Engineer: A tyrosine sits at the heart of this site on the target, a VapC family toxin from a type II toxin-antitoxin system. The binder is a 65-residue minibinder.

Target sequence: MNVLIDSCGWIEYFGKGPKINEYASFIDNANPKNYYTPSIVLYEVYKKIKKELSDEKAMEACAYIVSYTSIVSLDEKVAFAAADLSSEYGLPMADAVIMATAIMYEATIVTSDKHFEKLDDVRFIGA

Starting binder: QKPPFHYLIGEGTIEQQIALLEDMKSPVEALLKAAKARGDSKERIEILERLIRVIQKEIDRLRAQ

Structure prediction before any mutation:
Amino acid sequence: MNVLIDSCGWIEYFGKGPKINEYASFIDNANPKNYYTPSIVLYEVYKKIKKELSDEKAMEACAYIVSYTSIVSLDEKVAFAAADLSSEYGLPMADAVIMATAIMYEATIVTSDKHFEKLDDVRFIGA
Amino acid sequence: QKPPFHYLIGEGTIEQQIALLEDMKSPVEALLKAAKARGDSKERIEILERLIRVIQKEIDRLRAQ
Repeated sequence: MNVLIDSCGWIEYFGKGPKINEYASFIDNANPKNYYTPSIVLYEVYKKIKKELSDEKAMEACAYIVSYTSIVSLDEKVAFAAADLSSEYGLPMADAVIMATAIMYEATIVTSDKHFEKLDDVRFIGA
Repeated sequence: QKPPFHYLIGEGTIEQQIALLEDMKSPVEALLKAAKARGDSKERIEILERLIRVIQKEIDRLRAQ
């Protein structure tokens, strides 16, 4: 099973949020062979952790993601696919890039973002 | 097998936290070696080197405790 952990999942785990244990079962199994992270997710995690904790913690979080997942760049192939998905599903840009990447690598999206809740190949972590 | 992720957020002994950080360093070092062998851009190489320095800085901090 290929996996894409959304920004909210990483942020939840680094910030010790109430859903940390549900995300930990996926994060503890992270491996670059089958875990894929769109570069927009690095952007969102870095920005959020830097604001809420520190520059140092933000870089440590990103180092973890780079160590245990394969980073997928926003190239023209992803960009065109994301633009089509944004139009078709009414997704914000970041969510569309995440969805395009997940489709490209046949990955399940692990997320608490309600934009994804009813889409195929999503593991929704609610509440 | 990699150490549990929660050692990064301060759970576990100092030795367990260092073990996770050492395990994190190896994949980034492999990425750096591959990037240099491919002739990747200077900017790509510098980003990977920065990530390794961040990991090492935290290891050094924990060892000083």

Analyst: That tyrosine is Y64. The structures and binding effects here are all model predictions, so experiments might show something different. Each mutant is compared with the reference, the best design so far.

Engineer: Binder I55, in helix 3, rests on target A63. Would I55W leave binding unaffected?

Analyst: No, predicted binding drops. The mutant has no reliable pose, perhaps because tryptophan is too large to fit against the target helix.

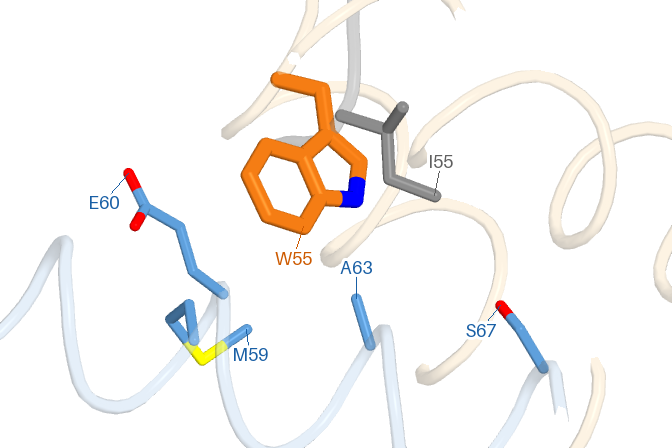
I55W beside target M59, E60, A63 and S67, with the old side chain gray, the new one orange and target residues blue. Throughout, dashed lines are the polar contacts of just the one model drawn; only those that persist from model to model count as bonds in the text.

Engineer: Binder D23, in helix 2, hydrogen-bonds to target Y68. Which binds more strongly, D23N or the reference?

Analyst: The reference is predicted to. The mutant's placement is uncertain, but a neutral amide may accept the tyrosine's hydrogen bond less well than a carboxylate.

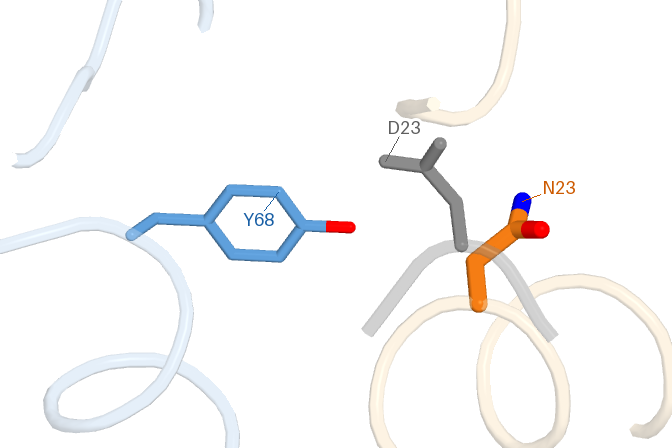
D23N beside target Y68.

Engineer: Does D23M, replacing that same partner of target Y68, improve affinity?

Analyst: No, computed affinity drops, again without a dependable pose. Both substitutions suggest that the carboxylate matters here.

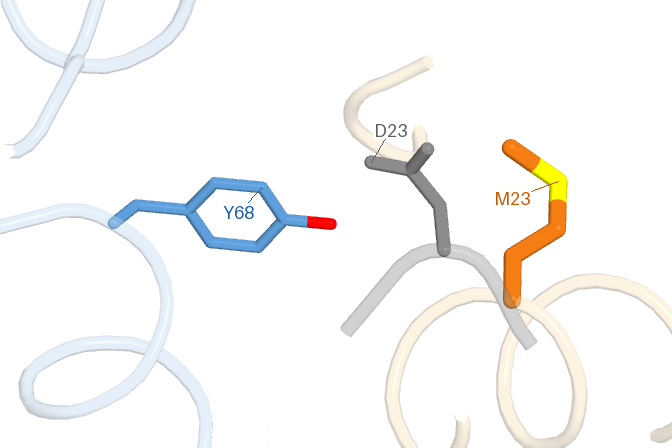
D23M beside target Y68.

Engineer: Binder H6, in helix 1, only grazes target Y13. Does the binder attach better after H6K?

Analyst: Yes, it is predicted to attach better, and H6K joins the reference. Lysine also just brushes Y13, so the contacts don't explain the gain.

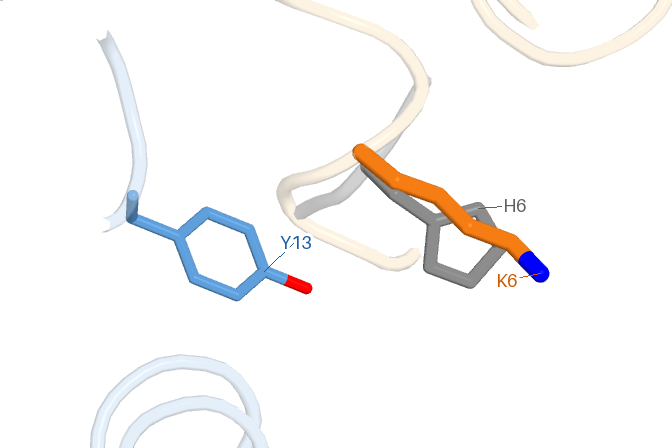
H6K beside target Y13.

Engineer: Binder V54, in helix 3, lies against target M59 and E60. What is the effect of V54N?

Analyst: Very unfavourable: modelled binding suffers badly, and no clear pose emerges. A small polar amide is probably a poor cover for the nonpolar methionine.

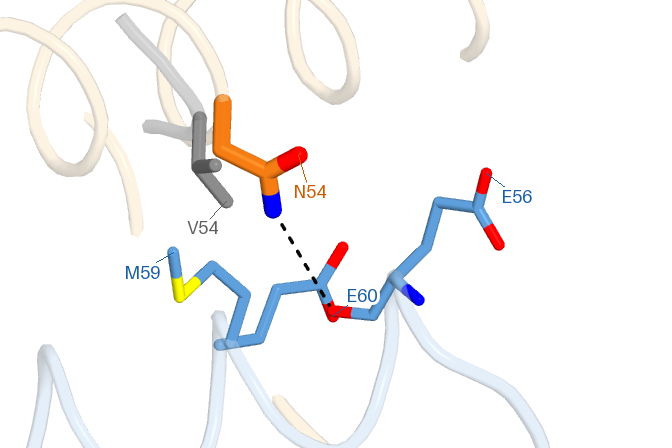
V54N beside target E56, M59 and E60.

Engineer: Binder L20, in helix 2, contacts target Y64 and Y68. Does L20M retain less affinity than the reference?

Analyst: Yes, far less is predicted, with no trustworthy pose. Methionine is also hydrophobic, so leucine's branched shape may be what suits these rings.

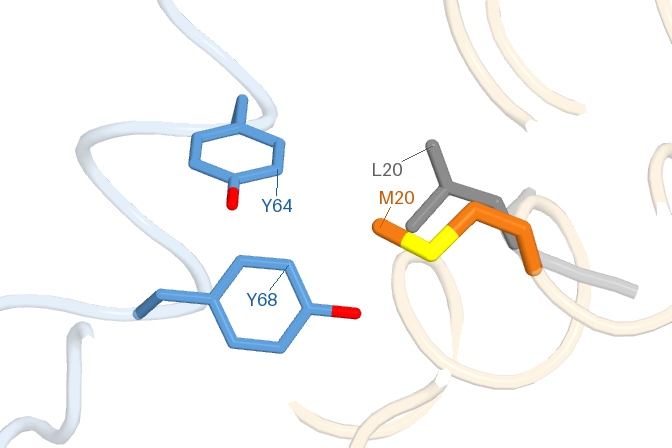
L20M beside target Y64 and Y68.

Engineer: Binder L51, in helix 3, nestles among target M59, A63 and V66. Is binding unaffected by L51W?

Analyst: No, it is expected to fall sharply. The mutant cannot be placed reliably, and the rigid indole probably overfills this hydrophobic patch.

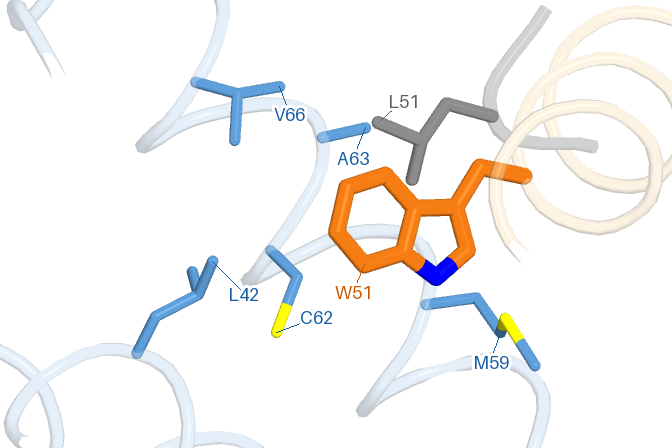
L51W beside target L42, M59, C62, A63 and V66.

Engineer: Binder V28, in helix 2, touches target S67. How does V28I rank against the reference?

Analyst: The mutant appears stronger in the predictions, so V28I is carried forward. Isoleucine keeps S67 and also reaches target A63, its extra carbon likely filling a small gap.

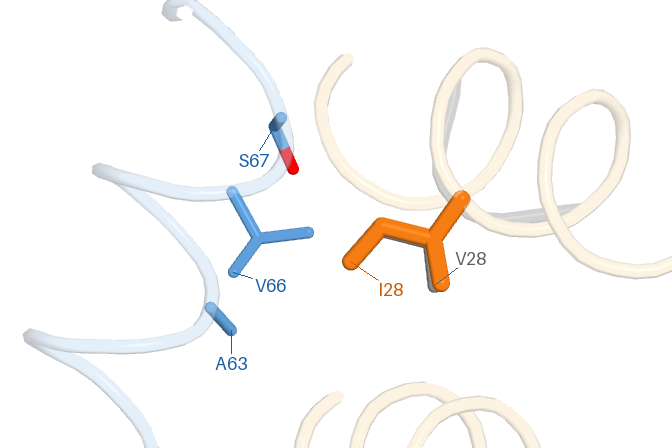
V28I beside target A63, V66 and S67.

Engineer: Neighbouring binder P27 also rests on target S67. Does P27S improve affinity?

Analyst: No, predicted affinity drops steeply. Serine still touches S67, but binder I28 no longer does. The small polar side chain may disturb local packing.

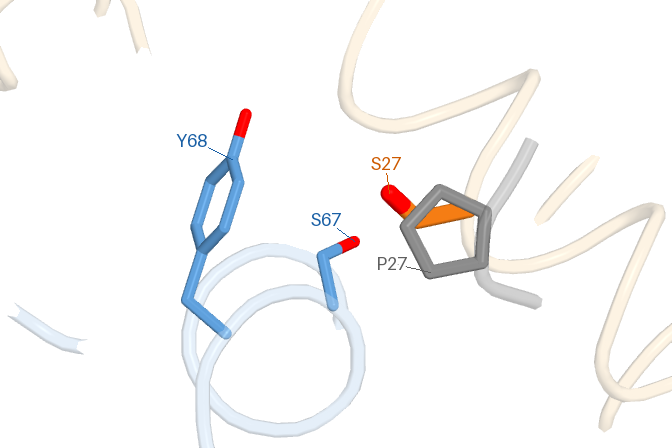
P27S beside target S67 and Y68.

Engineer: Binder R50, in helix 3, lies along target M59. Does R50V attach better?

Analyst: No, it is modelled to attach much less well. Its pose is uncertain, but valine is plausibly too short to cover M59 as arginine's long chain does.

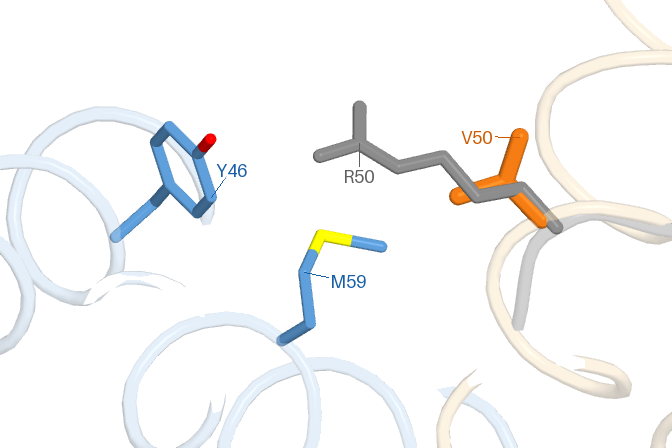
R50V beside target Y46 and M59.

Engineer: Binder E58, in helix 3, sits against target E60, another negative charge. Characterise the effect of E58R.

Analyst: Favourable: predicted binding improves, and E58R enters the reference. Arginine forms a salt bridge with E60, and binder R61 gains one with target E56. Turning repulsion into attraction is the likely cause.

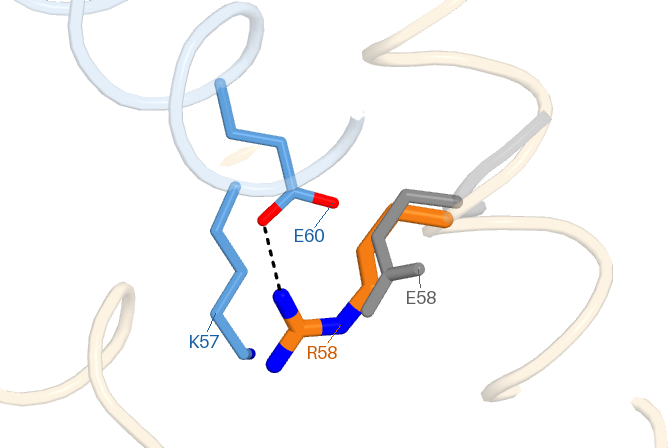
E58R beside target K57 and E60.

Engineer: Binder L51 now touches target C62 as well as M59, A63 and V66. Does L51E retain less affinity?

Analyst: Yes, computed affinity is far lower, with no convincing pose. Burying a charge among these nonpolar side chains would presumably be costly.

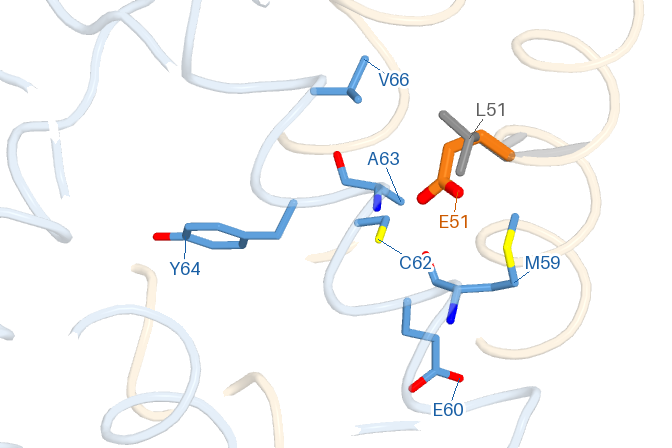
L51E beside target M59, C62, A63 and V66.

Engineer: Binder V54 still covers target M59 and E60. Would V54H leave binding unaffected?

Analyst: No, predicted binding drops. Histidine keeps both contacts, reaches target E56 and hydrogen-bonds to E60. However, binder K57 loses its salt bridge to E56, and binder L20 leaves target Y64. The ring may displace more than it contributes.

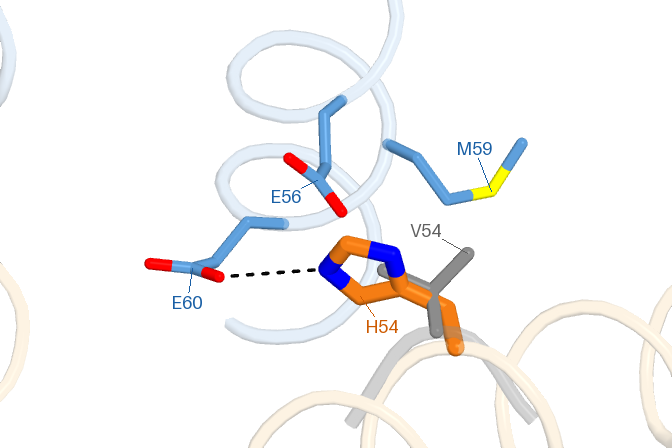
V54H beside target E56, M59 and E60.

Engineer: Binder M24, in helix 2, spans target A63, Y64, S67 and Y68, with backbone hydrogen bonds to the last two. Which is stronger, M24A or the reference?

Analyst: The reference, by a wide predicted margin. Alanine keeps the backbone bonds but packs against Y68 alone, while binder K2 and F5 trade some contacts for others. Removing methionine probably leaves a central hollow.

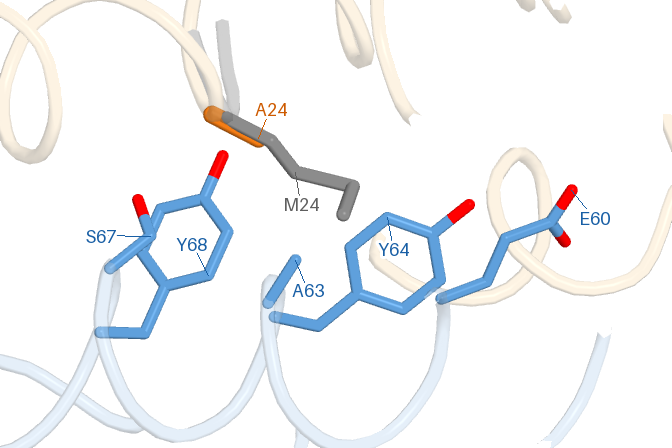
M24A beside target A63, Y64, S67 and Y68.

Engineer: Binder L31, in helix 2, scarcely reaches target V66. Does L31R improve affinity?

Analyst: No, modelled affinity drops, although arginine lies against V66 and hydrogen-bonds to its backbone. Those contacts don't explain the loss; stripping water from the charge may outweigh them.

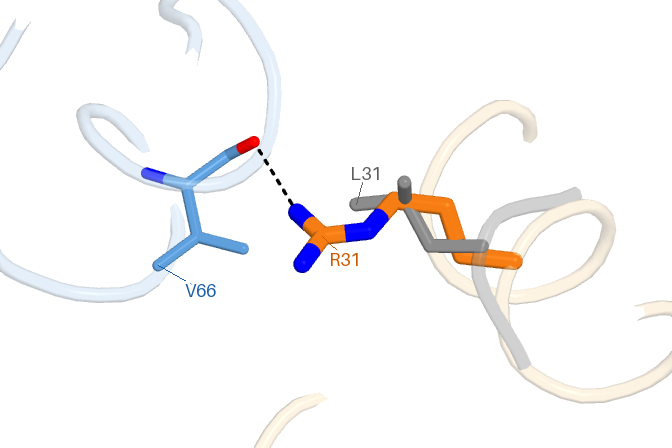
L31R beside target V66.

Engineer: Binder I9, in helix 1, touches target F14 and K16, with a backbone hydrogen bond to K16. Binder I28 meets target A63 and S67, and binder L51 fills the patch around target C62. Does combining I9V, I28G and L51Y make it attach better?

Analyst: No, it is expected to attach far less well, and its pose is unresolved. Lost packing at 9 and 28 or crowding at 51 could contribute, but their effects cannot be separated.

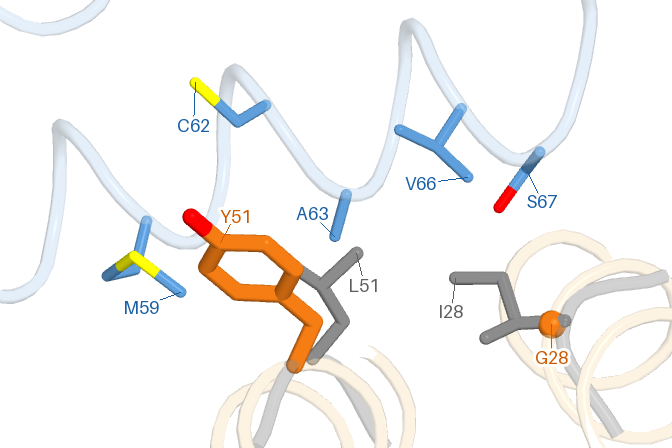
L51Y and I28G beside target M59, C62, A63, V66 and S67.

Engineer: Binder P27 remains against target S67. What effect does P27H have?

Analyst: Neutral: predicted binding is essentially unaltered, and the reference keeps proline. Histidine also touches S67 and may supply packing that the smaller serine cannot.

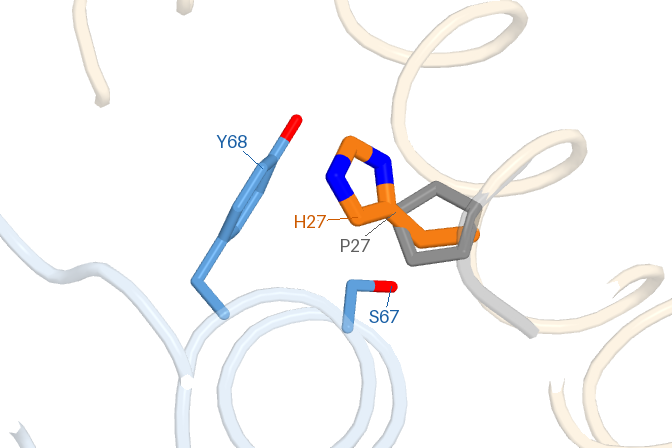
P27H beside target S67 and Y68.

Engineer: Binder L20 still leans on target Y64 and Y68. Does L20W retain less affinity?

Analyst: Yes, much less in the predictions. Tryptophan keeps both tyrosines, but binder L8 and I9 lose target F14, and binder M24 stops packing against target S67. Its bulk seems to push its neighbours off the surface.

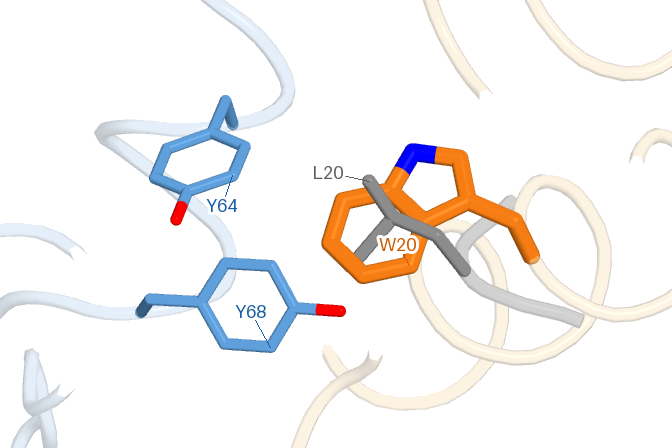
L20W beside target Y64 and Y68.

Engineer: Binder F5, in helix 1, contacts target Y13, I20, A24 and Y64, with a backbone hydrogen bond to target D28. Binder P27 meets target S67, and binder L51 meets target M59, C62, A63 and V66. Would F5A, P27K and L51M together leave binding unaffected?

Analyst: No, predicted binding rises greatly, and all three are kept. On the target, alanine retains Y13, Y64 and the D28 bond, lysine touches S67 and Y68, and methionine keeps leucine's partners. Binder K6 gains a backbone hydrogen bond to target Y13, binder L31 settles on target V66, and binder R50 hydrogen-bonds to target Y46, though binder I28 loses S67. The whole binder may seat better, but no single substitution can take the credit.

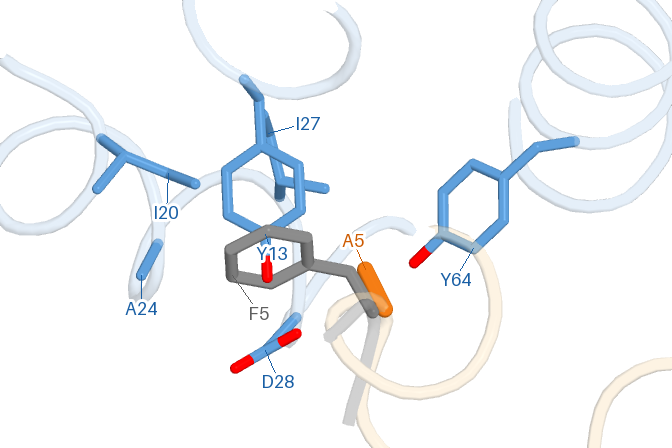
F5A beside target Y13, I20, A24, I27, D28 and Y64.

Engineer: Which design ranks highest overall?

Analyst: The one carrying F5A, H6K, P27K, V28I, L51M and E58R. It is predicted to bind far better than the starting binder, and its interface is modelled with confidence.

Its sequence: QKPPAKYLIGEGTIEQQIALLEDMKSKIEALLKAAKARGDSKERIEILERMIRVIQKRIDRLRAQ

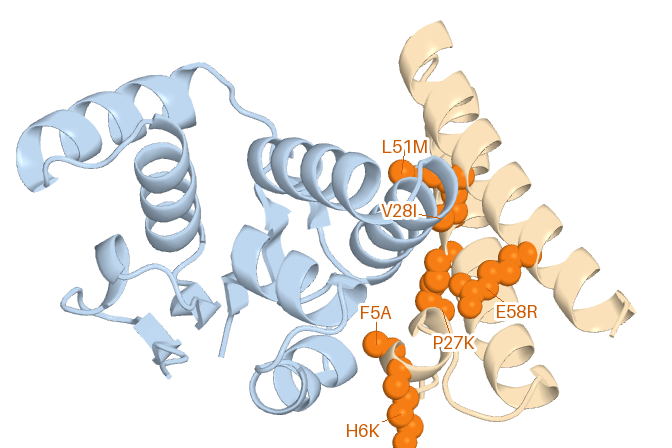
The final complex, with the target pale blue, the binder pale orange and side chains that differ from the start as orange spheres.

Engineer: What does this target want from a binder?

Analyst: The predictions favour closely fitted nonpolar side chains along the target helix from M59 to Y68. On binder helix 2, that means leucine at 20, methionine at 24 and isoleucine at 28, with aspartate at 23 hydrogen-bonding to target Y68. On helix 3, it means leucine or methionine at 51, valine at 54 and isoleucine at 55.

Beside that core, they favour long, positive side chains: binder R58 pairs with target E60, binder K57 and R61 with target E56, and binder R50 with target D55 while covering M59. Across the site, binder K2, A5, L8 and I9 cover the region around target Y13, F14, D28 and Y64, and lysine is preferred to histidine at 6. Position 27 accepts proline or histidine; lysine there, like alanine at 5 and methionine at 51, is supported only in combination.

They disfavour tryptophan at 20, 51 or 55, methionine at 20, negative charge at 51 or 58, polar replacements at 54, serine at 27, arginine at 31, losing the carboxylate at 23, and shortening the side chain at 24 or 50.